Mutating an antibody Fv against an ATP-cone domain

The binder covered a mostly helical surface of an ATP-cone domain-containing protein from Candidatus Woesebacteria, where leucines lie among charged and polar side chains. All structures and binding effects were model predictions, and experiments might show otherwise.

Target: MGILRVKKKDGSEEDFDKGKITAGVIKSGASEEEAEKVVQEVEIWANTVEGGVVSTDEIAAKVVESLLGVNLKASTSFEEYRKTKTSESN

Starting Fv: VH: QVQLVESGGGVVQPGRSLRLSCAASGFTFRSYWMHWVRQAPGKGLEWVAVITARGGYIYYTDSVKGRFTISRDNSKNTLYLQMNTLRAEDTAVYYCARLMIIRGSDLQFYFDVWGKGTTVTVSS VL: DIQMTQSPSSLSASVGDRVTITCRASQSINDDVNWYQQKPGKAPKLLIYAADNLQSGVPSRFSGSGSGTDFTLTISSLQPEDFATYYCQQYYRLPFTFGGGTKVEIK

Predicted structure:
């Protein structure tokens, strides 16, 4: 599998960084073990995307979806943070 | 007055389909997570599924995955449960329920409003 | 999935008695337990949320306690209208799960 690319809101691209996902998930109240599970699920999903480029919004949505089955409170907190950040960015 | 009213229950043969509806009134439906909870005759409560307020995220109990689809139409204040490939063990009263999410010292989740239920009977 | 083991499955008590119902979770779930009352032919009604918080409009004879794995619902002085089935429910993670219920009968 090639290196995944992430398209940010400003249109720039960067390499997929599992550490950023892990940090955000832990800040939402998940354990390191739970964060590792979520990152694995997100990475598996991202590798199914044609073209090898995903958006930051798609990643965030997938994190919320994965967390919902792993840590309900962390999922809820992550989505709340995501909504607040999206409102402020618009 | 806050109200949830289920409909669409009935008697069906195994393998058939039913679609349940839950009409909401008296509150801002689009702001709440909605759930289905069922109760087999003479048995306890079993959680079935959730859909988040905007409909973006869904989770099912294992026994219904692949057969049931929860959905919502926020413009009609209505929650749905499409039940395909019904089995005898799906026989139950089906309740829709509103989830409250309160931030105290930690997040707290509870069902504060329930409908009166609709009965699904799956039998030959 | 988190299993909630509720006991007893049924009990009989007299008006005025103290009634205690217990729930045990298959893993530690902090305070993430709710208690519901259900009367025959009716939907469940929330009594207690987050282990020990009394829902608005619920009589003060109902109380909840516990954390971790062991949780208790107490009715300090049983009244005739308390004849019902009681359910604990965890919300620590999905799927939400309920205890098997405790049917309270008045002697």

Numbering ran sequentially along each chain. Binder residues are marked VH or VL, and unmarked residues belong to the target.

The first design was VH Y57M/F109I. VH Tyr57 in CDR-H2 had rested on Ala61, Val64 and Glu65 and hydrogen-bonded to Arg82, while VH Phe109 in CDR-H3 had touched Leu72 and Thr76. Predicted affinity came out ahead of the starting Fv, making this the parent sequence. Methionine lost the hydrogen bond but reached Leu68, isoleucine kept Leu72, and VL Tyr92 gained hydrogen bonds to Glu34 and Asn71. Either mutation could have improved the fit.

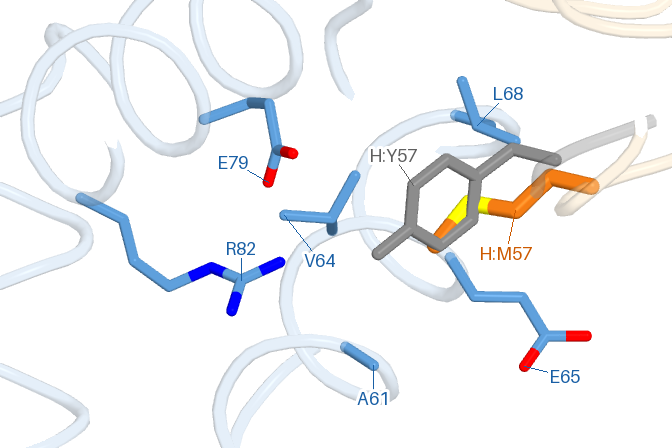
VH Y57M near Val64, Leu68 and Arg82, with the old side chain gray, the new one orange and target residues blue. Only one of the repeated predictions is pictured each time, with dashes for its possible hydrogen bonds; the text counts only contacts that most of the models share.

VL D32V/Y92F altered VL Asp32, the CDR-L1 salt-bridge partner of Lys73, and VL Tyr92, the CDR-L3 partner of Glu34 and Asn71. Modelled binding was much weaker. Valine made no lasting contact, and phenylalanine kept only a backbone hydrogen bond to Leu72. Losing both the charge and the hydroxyl probably left polar target groups poorly satisfied.

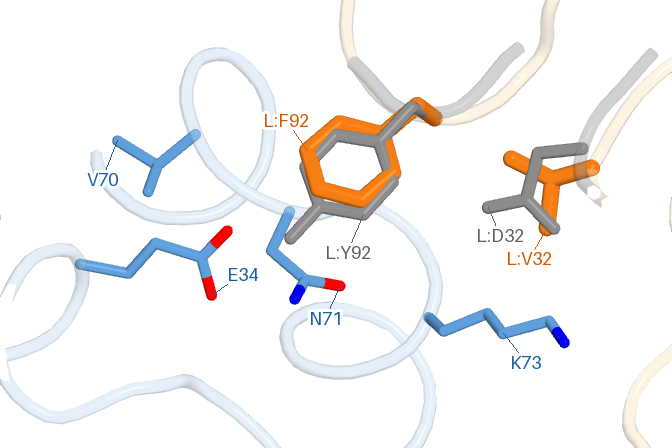
VL D32V/Y92F with Glu34, Asn71 and Lys73.

In VH Y59I/VL Y91H, the VH tyrosine had lain against Leu68 and Gly69, and the VL tyrosine had grazed Leu72 and Lys73. Predicted affinity decreased. Histidine remained peripheral, while isoleucine held Leu68 but lost Gly69. A flat ring may better cover the backbone exposed at a glycine.

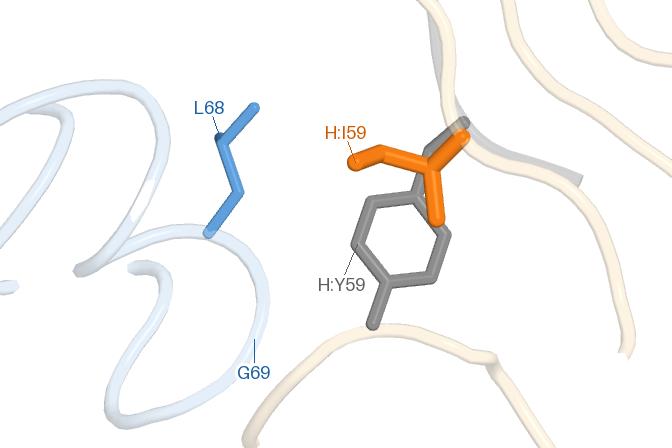
VH Y59I beside Leu68 and Gly69.

VH M57G/VL Y92E removed the methionine spanning Ala61, Val64, Glu65 and Leu68, along with the tyrosine bonded to Glu34 and Asn71. Computed affinity fell far below that of the parent sequence. The Fv shifted, and both new residues only brushed the target. Glycine offered no side chain for packing, and glutamate may have been repelled by Glu34.

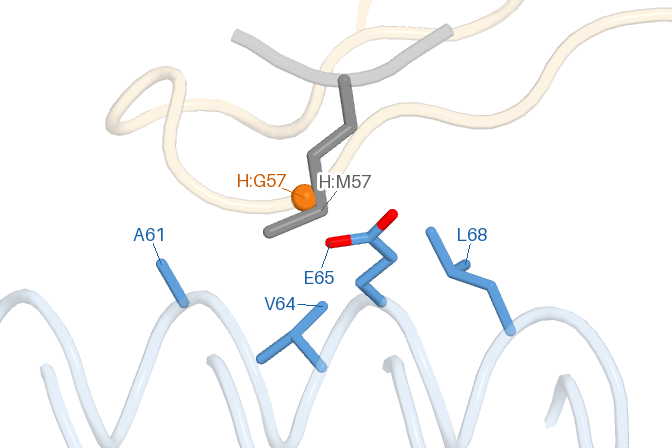
VH M57G with Ala61, Val64, Glu65 and Leu68.

VH L107Y/VL R93W placed aromatic rings where VH Leu107 had touched Lys73 and Thr76, and where VL Arg93 had lain along Gly69 and Val70, hydrogen-bonding to the glycine backbone. The pair yielded a far looser predicted binder. No reliable complex emerged, so crowding by either ring remained conjecture.

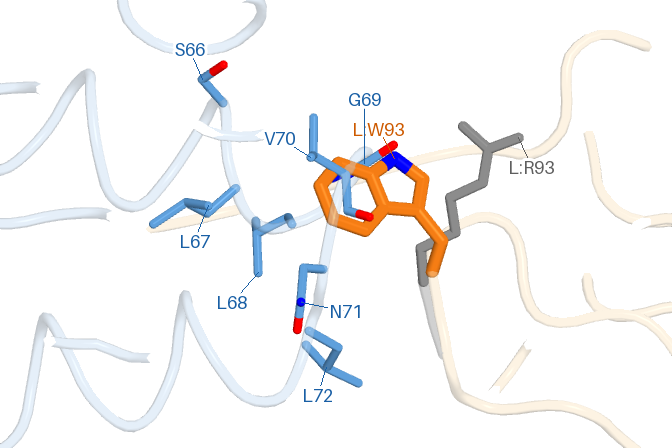
VL R93W laid onto the earlier design's pose, near Gly69 and Val70.

VL D32L/Y91Q replaced the aspartate paired with Lys73 and the tyrosine skimming Leu72 and Lys73. The variant was predicted to be a much worse binder than the parent sequence. Its position on the target was uncertain, but as with valine, the missing salt bridge was a plausible cause.

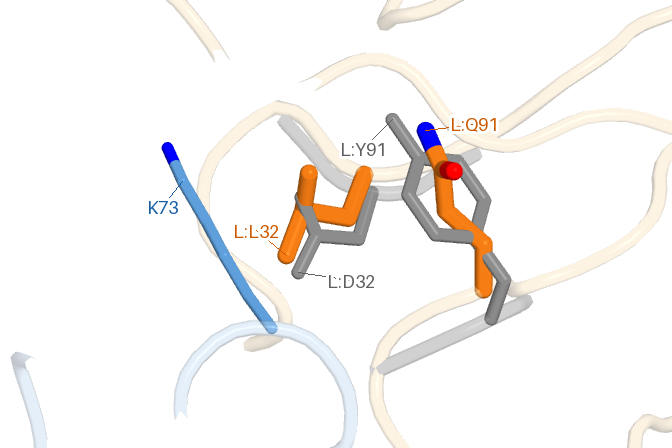
VL D32L/Y91Q with Lys73.

VH I109Q/VL L94I changed the isoleucine against Leu72 and the leucine that met Leu68 through both packing and a backbone hydrogen bond. Predicted affinity came out far behind, and the Fv could not be placed with confidence. Glutamine may have covered Leu72 poorly, or β-branching may have disturbed the CDR-L3 backbone.

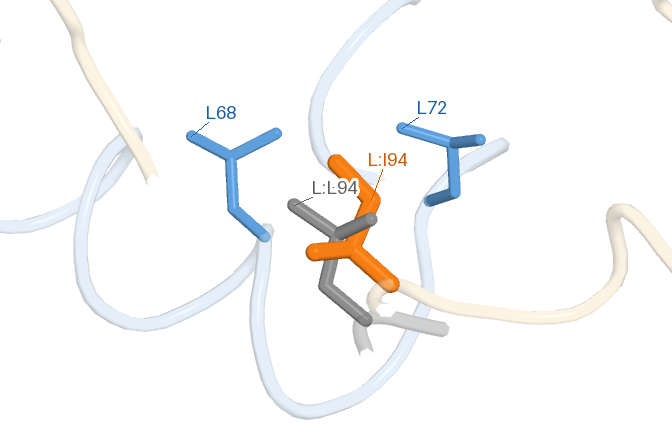
VL L94I near Leu68 and Leu72.

VH R54K/M57Y exchanged an arginine with no persistent target contact and returned tyrosine to the site over Ala61, Val64, Glu65 and Leu68. Modelled binding was stronger, and this became the parent sequence. Tyrosine kept that packing and recovered the Arg82 hydrogen bond, while lysine stayed out of contact. The bond was a likely contributor, although an indirect effect of lysine could not be excluded.

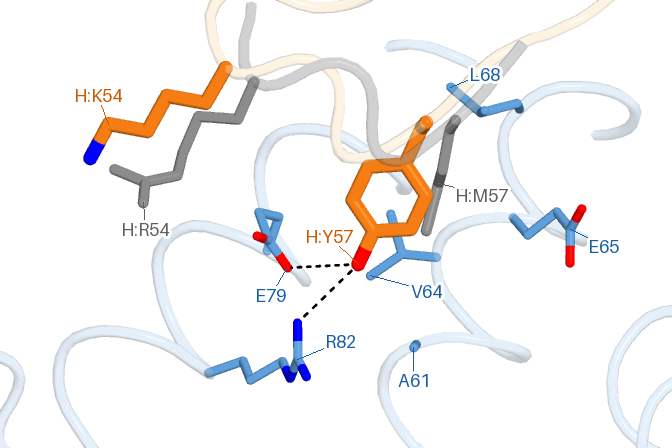
VH R54K/M57Y with Val64, Leu68 and Arg82.

VH Y57R/VL Y92F replaced the tyrosines hydrogen-bonded to Arg82 and to Glu34 and Asn71, respectively. Predicted affinity decreased. Arginine formed a salt bridge with Glu79 but gave up Ala61, Glu65 and Arg82, and phenylalanine touched Asn71 without bonding to it. The new ion pair apparently could not repay these losses.

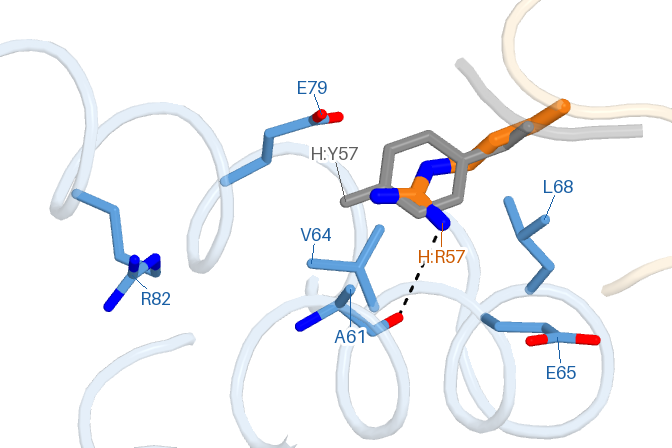
VH Y57R near Val64, Glu79 and Arg82.

VL R93G/L94F changed neighbors in CDR-L3, the arginine on Gly69 and Val70 and the leucine on Leu68. Computed affinity fell relative to the parent sequence. Phenylalanine kept the Leu68 contacts and added Leu72, but glycine made only glancing contact. Uncovering Gly69 and Val70, or loosening the loop, may have outweighed the added packing.

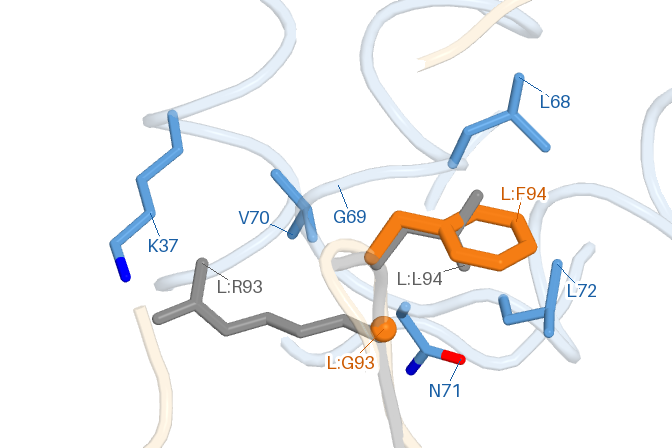
VL R93G/L94F with Leu68, Gly69, Val70 and Leu72.

VL D32Y/R93V replaced the aspartate bridging to Lys73 and the arginine bonded to the Gly69 backbone. It yielded a much looser binder in the model. Tyrosine leaned on Lys73 without balancing its charge, and valine touched Gly69 and Val70 without a hydrogen bond. VH Tyr57 also lost some packing. The broken salt bridge was again a likely cost.

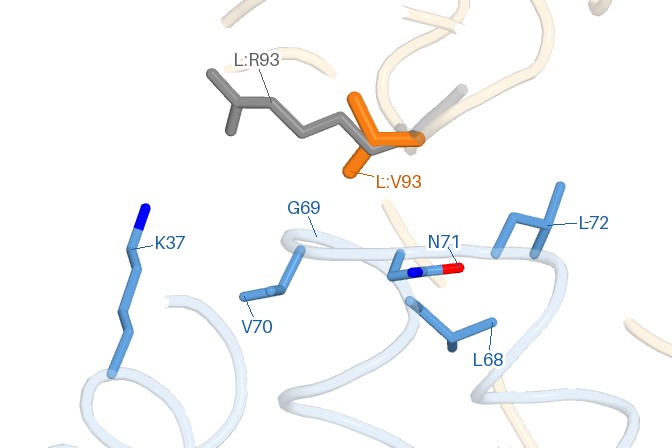
VL R93V beside Gly69 and Val70.

VH Y59E/VL Y92L substituted the ring covering Leu68 and Gly69 and the one reaching Glu34 and Asn71. The variant was predicted to be a far worse binder, with no dependable binding arrangement. A charge on a nonpolar patch and a nonpolar side chain among polar partners were both plausible mismatches.

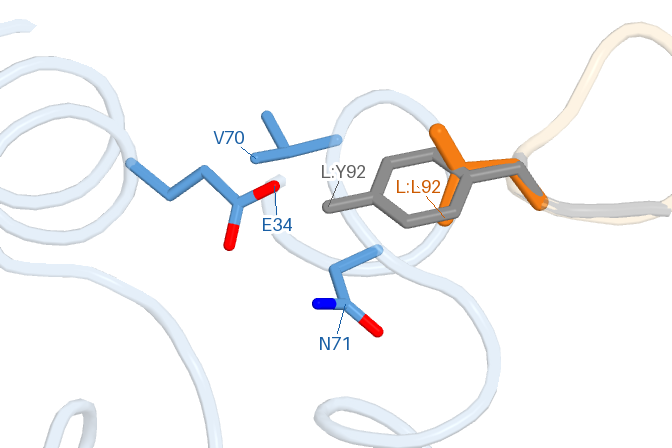
VL Y92L with Glu34, Val70 and Asn71.

VH L99D/VL N53K introduced charges in CDR-H3 and CDR-L2, at residues that had no consistent target contact. Predicted affinity came out far behind the parent sequence, and the binding position was unresolved. Contacts did not explain this, though aspartate at the base of CDR-H3 might have unsettled the loop.

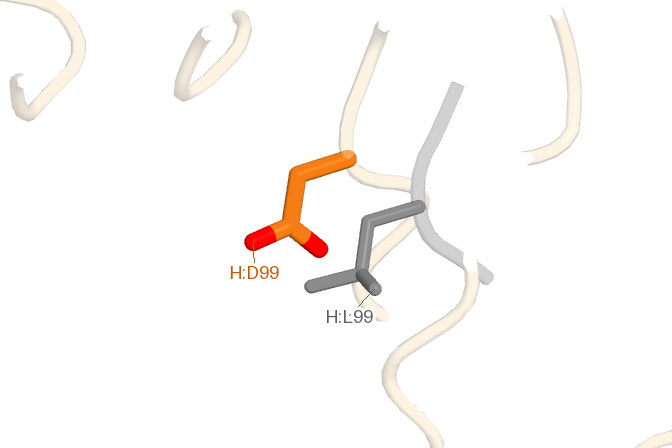
VH L99D, with no target residue close enough to draw.

VH Y57L/VL F96T replaced the tyrosine bonded to Arg82 and a CDR-L3 phenylalanine on Leu72. Modelled binding was about the same, and the parent sequence was kept. Leucine retained Val64, Glu65 and Leu68. Threonine lost contact, but VL Leu94 now touched Leu72 and perhaps compensated. Why the loss of hydrogen bonds to Arg82, Asn71 and Lys73 cost so little was unclear.

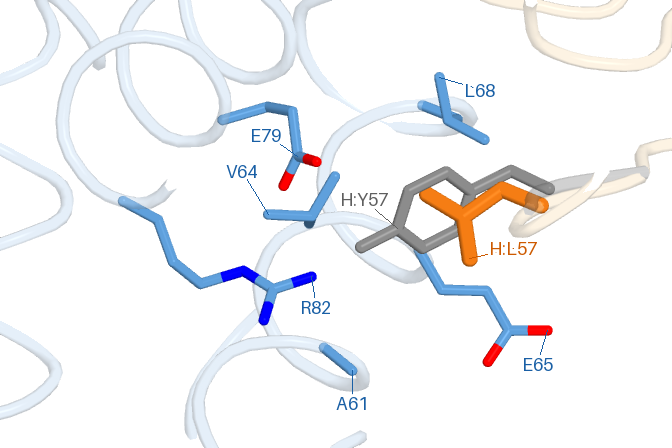
VH Y57L near Val64, Glu65, Leu68 and Arg82.

VH I109H/VL R93Y altered the isoleucine on Leu72 and the arginine along Gly69 and Val70. Predicted affinity increased, and both mutations were carried forward. Histidine kept Leu72 and added a hydrogen bond to Thr76, so its ring probably suited this boundary between nonpolar and polar surface. Tyrosine covered Gly69 and Val70 without arginine's hydrogen bond and removed a positive charge from the vicinity of Lys37. Their contributions were not separated.

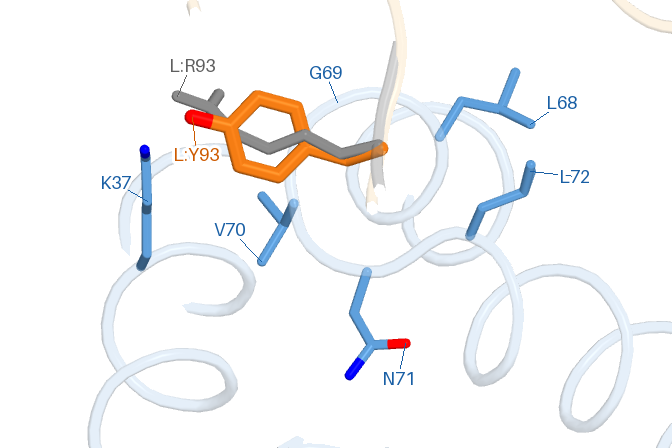
VL R93Y with Lys37, Gly69 and Val70.

This was the best design overall, with a confidently modelled interface and far better predicted binding than the starting Fv. Its net mutations were VH R54K/F109H and VL R93Y.

Final Fv: VH: QVQLVESGGGVVQPGRSLRLSCAASGFTFRSYWMHWVRQAPGKGLEWVAVITAKGGYIYYTDSVKGRFTISRDNSKNTLYLQMNTLRAEDTAVYYCARLMIIRGSDLQHYFDVWGKGTTVTVSS VL: DIQMTQSPSSLSASVGDRVTITCRASQSINDDVNWYQQKPGKAPKLLIYAADNLQSGVPSRFSGSGSGTDFTLTISSLQPEDFATYYCQQYYYLPFTFGGGTKVEIK

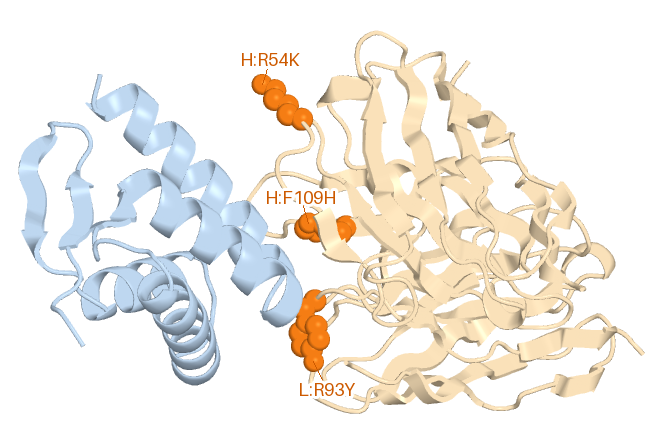
The whole final complex, with the target pale blue, the binder pale orange and side chains that differ from the start as orange spheres.

Since mutations came in pairs, preferences at single positions remained inferences. The predictions favored nonpolar cover for Leu68 and Leu72, supplied by VH Trp33 and VL Leu94, with VL Phe96 apparently more dispensable. Tyrosine suited VH 59 over Leu68 and Gly69, and also VH 57, where methionine and leucine appeared tolerable. At VH 109 and VL 93, the favored combination was histidine bonded to Thr76 and tyrosine over Gly69 and Val70.

Around this center, the predictions favored matched polar partners: VL Asp32 for Lys73 and VL Tyr92 for Glu34 and Asn71. Every design replacing either did worse. The best design also retained VH Arg103, paired with Glu80, and VH Leu107, against Lys73 and Thr76. The predictions argued against glycine at packing positions, glutamate beside Leu68 or Glu34, and assuming that residues outside the interface can safely take a charge.